Reshaping a nanobody against a Ferrimonas DUF3718 protein

An isoleucine on a strand near the end of the target, a DUF3718 domain-containing protein from Ferrimonas, sat among methionine and phenylalanine side chains of the starting nanobody. Everything said here about structures and binding comes from computed predictions, not from measurements.

Target sequence: MKTLLLASAVLMTTTVGATEFVAADNSRETKLCMAAATANTLQMNVAIDRSGYKLQSIARGIACNDEPINFFAARYNDDQRVVDRLNRHSRTKAKVNITDLARNENKTIIIGGSAVQ

Starting nanobody: QVQLVESGGGLVQAGGSLRLSCAASGRTGSITMMGWFRQAPGKEREFVAAISWRSGRTYYADSVKGRFTISRDNAKNTVYLQMNSLKPEDTAVYYCAALARDLGRSFGDFYSYWGQGTQVTVSS

This is the structural model for those sequences.
Amino acid sequence: MKTLLLASAVLMTTTVGATEFVAADNSRETKLCMAAATANTLQMNVAIDRSGYKLQSIARGIACNDEPINFFAARYNDDQRVVDRLNRHSRTKAKVNITDLARNENKTIIIGGSAVQ
Amino acid sequence: QVQLVESGGGLVQAGGSLRLSCAASGRTGSITMMGWFRQAPGKEREFVAAISWRSGRTYYADSVKGRFTISRDNAKNTVYLQMNSLKPEDTAVYYCAALARDLGRSFGDFYSYWGQGTQVTVSS
């Protein structure tokens, strides 16, 4: 197989470990999901502030690839403070699964955010 | 274990239209999103469009918004890319991609699957 692809349309591409994340659009929901996967606490604060959503609305109403944002953060984000903050405002708490973390591979993951009520 | 087969590429004049299809087979029940990337010679592959399988939400690169439409047929595990108002800059190999989830007992991680690509050439 030829080289793994990187798409650069309207773009926030970031890499965490060997995983590359590609934003599917420039919507605020997708930006929040990119931050949920890759941002440290300070960057996440900025992303939340710029989104125009309240934190509880984010934690309860944003999905990333059809998964609640706190579960998505727990899967990919190394900064537990990001995960803990989203969990505190979510209806259902997510835990970091060490088995899932050990599965980081060279791969490209498209991230699409959406508002879910 | 998902296989993707693209079709519908070809040569078209600027301003014309093409419709790409991507049929998925294999363990398709794990698909969460399908979409399209493209790669022009000497350039990096870029995201074009995607559709979420459950929600039906569509996503577009800014360069194609208003000209391209992605749609799906869940019964056939197929996505379509309707490409209108084509420009020479749209010339590329178009790759179908599927994001699938390993449905383990707690969380499955996401995996990407890729098609072989179909050439789209837009002449002046």

Residues are numbered sequentially along each chain, without an antibody scheme. That isoleucine, target I110, met binder M33, F37 and F47. Binder Y59 in CDR2 lay farther along the same strand, while CDR3 reached both the strand and the target's helical residues R75 and Y76. Each design was built on and compared with the best so far, called the template.

L99Q+S106P, both in CDR3, ranked far worse than the starting template. Binder L99 had rested against target I109, while S106 had no stable partner. The design had no reliable pose, so losing the leucine could not be separated from stiffening the loop with proline.

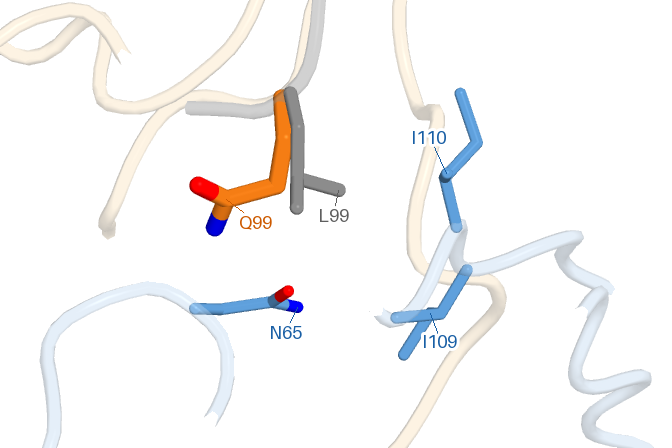
L99Q is overlaid on the template's pose near target N65, I109 and I110, with the old side chain gray, the new one orange and target residues blue. Dashes in these pictures mark polar contacts in a single prediction; the text follows the consensus of the predictions, so the two can differ.

Y59Q+S106N was a much poorer predicted binder. The binder's Y59 had covered target A24, D25 and G112 and hydrogen-bonded to the backbone of G113. Glutamine may have been unable to replace that flat ring, although the model could not place this design with confidence.

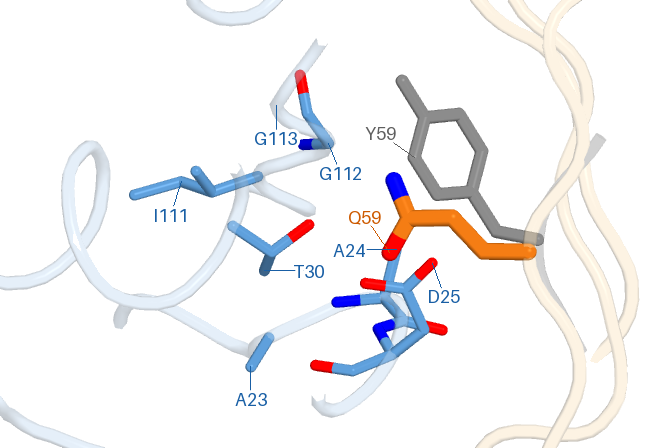
Y59Q is overlaid on the template's pose near target A24, D25, G112 and G113.

L99Q+R101E ranked better and became the template. Binder Q99 kept the contact with target I109 and added a hydrogen bond to the backbone of I110. Binder R101 had paired with target E67 but lay near the positive R75, and E101 formed a salt bridge with that arginine instead. Elsewhere, binder A50 met target I110 and binder S55 bonded to target D66, while the binder's F107, D109 and F110 gave up contacts. The backbone bond, the matched charge or both may have helped. Since Q99 was acceptable here, its earlier result may have reflected the proline or the retained R101.

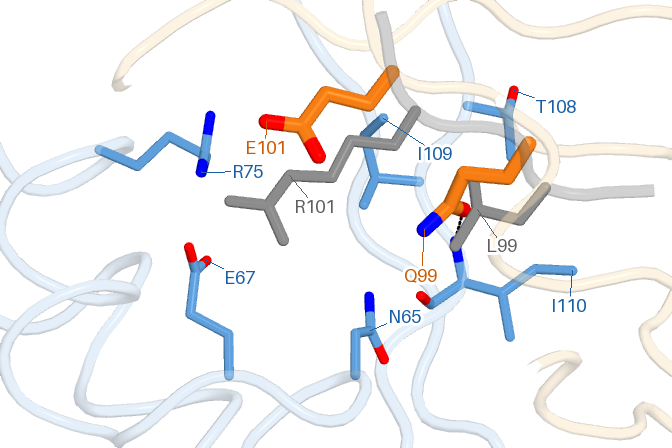
L99Q+R101E is shown with target E67, R75, I109 and I110.

R54I+Y59A+F110L was far less likely to bind, by the model. The nanobody sat differently: its A59 lay on target T108 and I110, without the tyrosine's backbone bonds, and its L110 met target A23, N26 and K31, whereas F110 had met R75 and Y76. Binder position 54 lost only a faint contact with target D66. Removing both aromatic rings plausibly undermined the earlier arrangement.

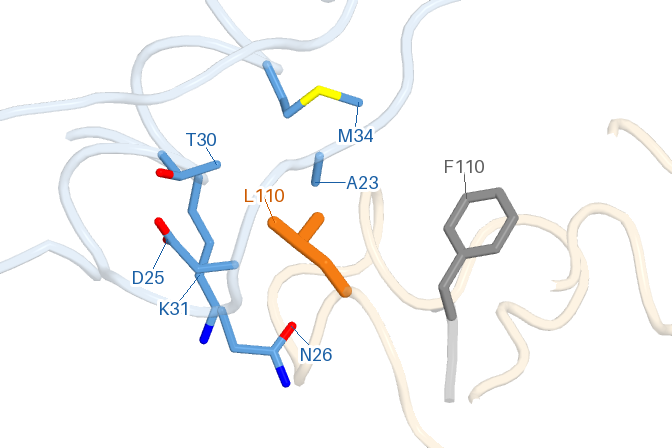
F110L is shown near target A23, N26 and K31, with the template overlaid on the new pose.

With Q99F+S106D, the design ranked much worse. Binder Q99 had bonded to the backbone of target I110, which a phenylalanine side chain cannot do. No dependable pose emerged, and the effect of a new charge at the previously unengaged binder position 106 remained unknown.

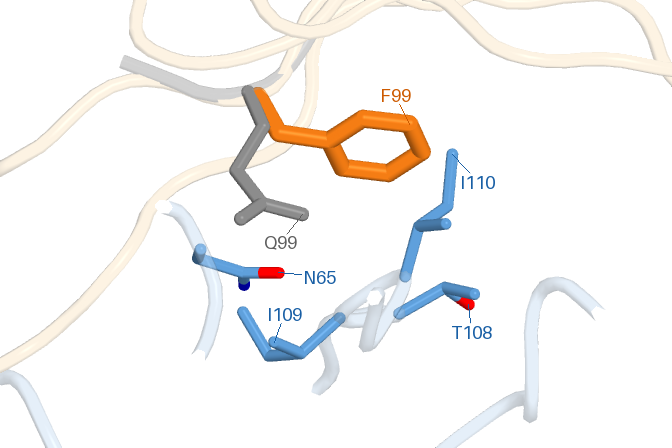
Q99F is overlaid on the template's pose near target N65, T108, I109 and I110.

T32Y+G108K gave a better predicted binder, and both swaps were carried forward. In CDR1, T32 had lacked a lasting contact, whereas Y32 brushed target N65, Y76 and I109. Binder K108 grazed target N97 and T99, giving up the backbone bond that glycine had made to target R75. Binder Q99 also gained a bond to the backbone of target T108. Such light touches explain little, though the loop may have settled better along the strand.

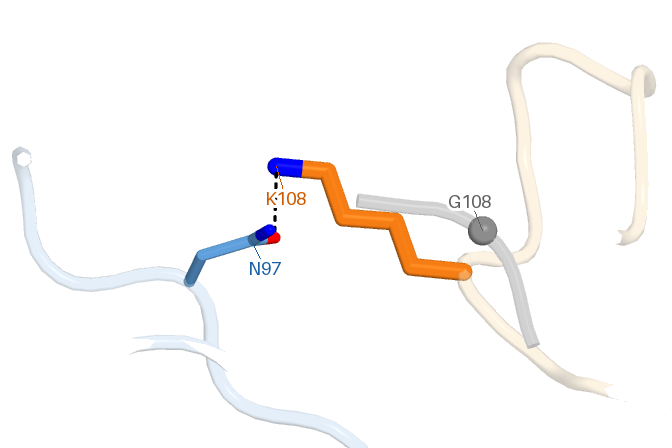
G108K is shown near target N97, with the earlier template overlaid on the new pose.

Y59P+F110S ranked far worse than this template. Binder Y59 had bonded to the backbone of target G112 and G113, and binder F110 had leaned on target R75 and Y76. The new placement was uncertain, but neither replacement offers an aromatic face, and proline could also distort the binder's backbone.

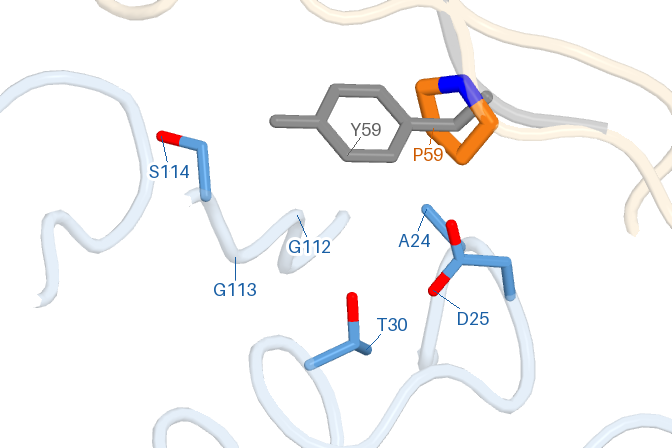
Y59P is overlaid on the template's pose near target A24, G112 and G113.

A50I+S55D+F107D made a much poorer predicted binder. Binder A50 had fitted against target I110 and binder S55 had bonded to target D66, while F107 had no regular partner. Isoleucine may have crowded the strand, and an aspartate beside D66 may have been repelled, but there was no trustworthy pose to check either idea.

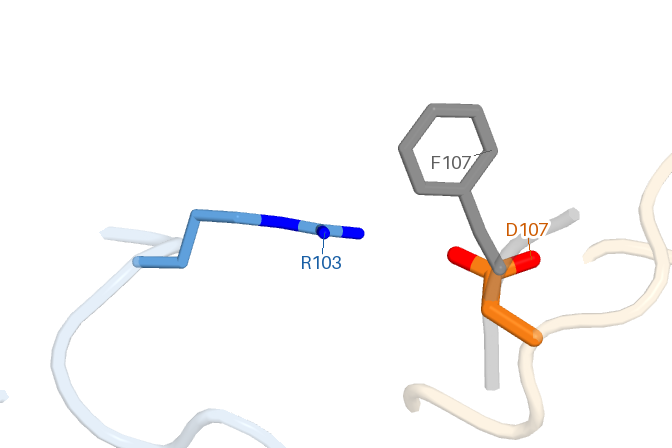
F107D is overlaid on the template's pose near target R103.

For S52L+Y59G+D109E, the model judged binding far less likely. The swaps removed the binder's S52 hydroxyl, which had bonded to target D66, and the whole side chain of Y59. Binder D109 had only skimmed target T99 and D100, so the CDR2 losses seem the likelier cause, although the new pose was unresolved.

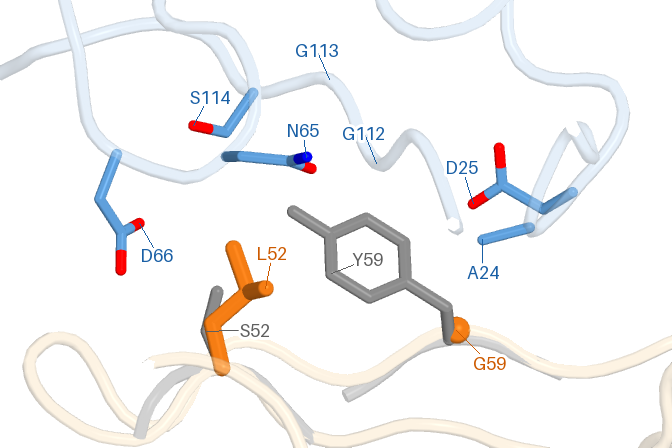
S52L+Y59G is overlaid on the template's pose near target A24, D66, G112 and G113.

F107V+D109T ranked about the same, and the template was kept. Binder V107 found a contact with target D100 that phenylalanine had lacked, and position 109 traded its faint contacts for one with target R103. Binder Y32 bonded to target Y76 and binder M33 met target N65, but binder K108 came near the like-charged target R75. These changes may have cancelled out or simply mattered little.

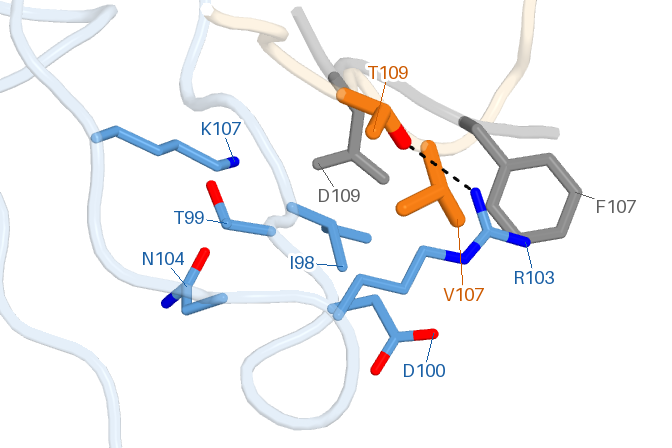
F107V+D109T is shown with target T99, D100 and R103.

Y59T+Q99V was a far poorer predicted binder. Both original side chains had hydrogen-bonded to the target's backbone, Y59 at G112 and G113, and Q99 at T108 and I110. Threonine is much shorter than tyrosine and valine has no polar group, which may be why no convincing pose was found.

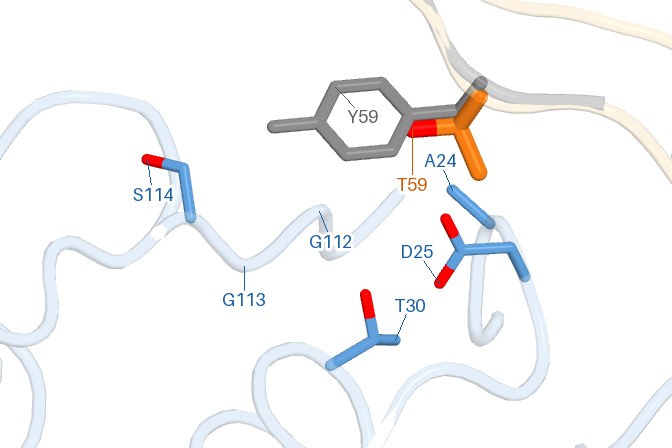
Y59T is overlaid on the template's pose near target A24, G112 and G113.

The design with Q99S+F110A ranked much worse. Binder S99 scarcely reached target T108 and I110 and lost glutamine's bonds to them. Binder A110 made a backbone bond to target K107 but no longer covered R75 and Y76. Both side chains were probably too short, and a new contact between binder M33 and target N65 did not compensate.

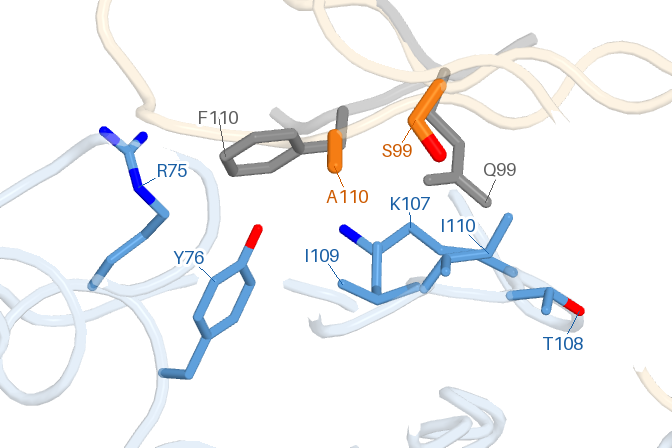
Q99S+F110A is shown with target R75, Y76, K107, T108 and I110.

K108G+F110Y was about as likely to bind as the template, by the model, and was not adopted. Binder Y110 left target R75, kept Y76, spread onto T99, K107 and I109, and hydrogen-bonded to T19 and, through its own backbone, K107. Binder G108 touched the target as lightly as lysine had, and binder F107 met target N97. The added contacts brought no clear predicted gain.

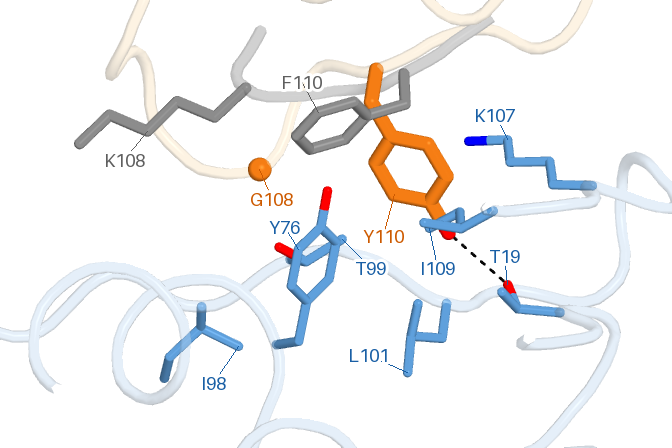
K108G+F110Y is shown with target T19, Y76, T99, K107 and I109.

M33Y+S52H+D109L ranked far worse. Binder M33 had lain against target I110 and binder S52 had bonded to target D66, so bulky rings may have fitted neither spot. Leucine also replaced the lightly engaged binder D109. Without a credible pose, the cause stayed open.

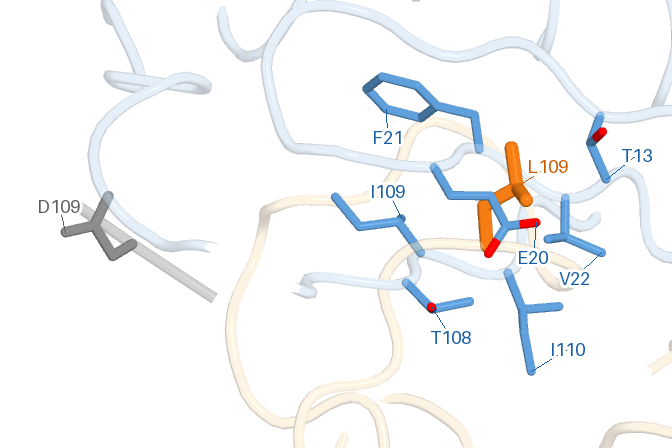
D109L is overlaid on the template's pose with target E20, V22, T108 and I110.

F107S+K108G+F110D was a better predicted binder and became the template. Where binder F110 had lain on target R75 and Y76, D110 hydrogen-bonded to Y76 and nestled against it, K107 and I109. A carboxylate plausibly suits a spot flanked by tyrosine and lysine. Binder S107 lightly touched target N97, I98 and T99, binder G108 grazed target R75, and binder Q99 lost its bond to target T108. No design isolated F110D, so the credit belongs to the combination.

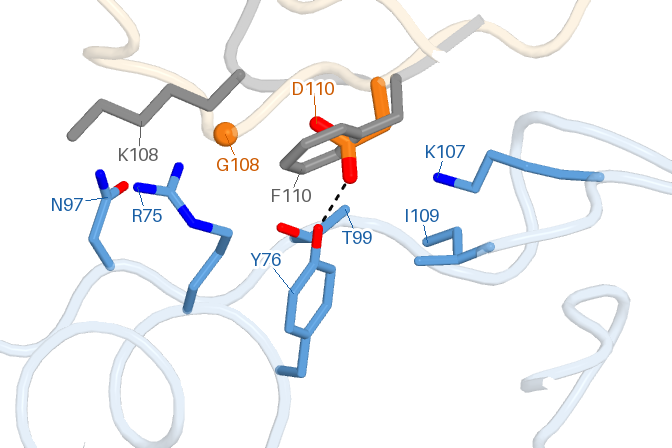
K108G+F110D is shown with target R75, Y76, K107 and I109.

This design was the best overall, ranking far better than the start, with a confidently predicted interface. It carried T32Y+L99Q+R101E+F107S+F110D, with position 108 back at its original glycine.

Final nanobody: QVQLVESGGGLVQAGGSLRLSCAASGRTGSIYMMGWFRQAPGKEREFVAAISWRSGRTYYADSVKGRFTISRDNAKNTVYLQMNSLKPEDTAVYYCAAQAEDLGRSSGDDYSYWGQGTQVTVSS

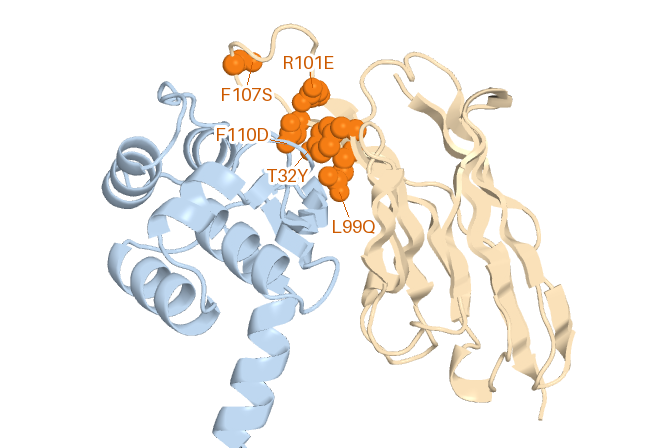
The whole final complex is shown with the target pale blue, the binder pale orange and side chains that differ from the start as orange spheres.

The predictions favor a binder that surrounds target I110 and nearby V22 and A24 with nonpolar side chains, here M33, F37, F47 and a small A50. They also favor side chains that reach the strand's backbone: tyrosine at binder position 59 for target G113, and glutamine at 99 for target I110. Serines at binder positions 52 and 55 suit target D66. Near target R75, Y76 and K107, acidic residues at binder positions 101 and 110 appeared in better-ranked combinations, as did tyrosine at 32 beside target N65. Binder position 110 also accommodated phenylalanine or tyrosine, and positions 107 to 109 accepted some variety.

The predictions argue against replacing binder Y59, exchanging Q99 for a short or nonpolar residue, adding bulk at 33, 50 or 52, placing an acid beside target D66, or putting leucine, serine or alanine at binder position 110. Each warning comes from combined swaps, and the one about Y59 has the broadest support.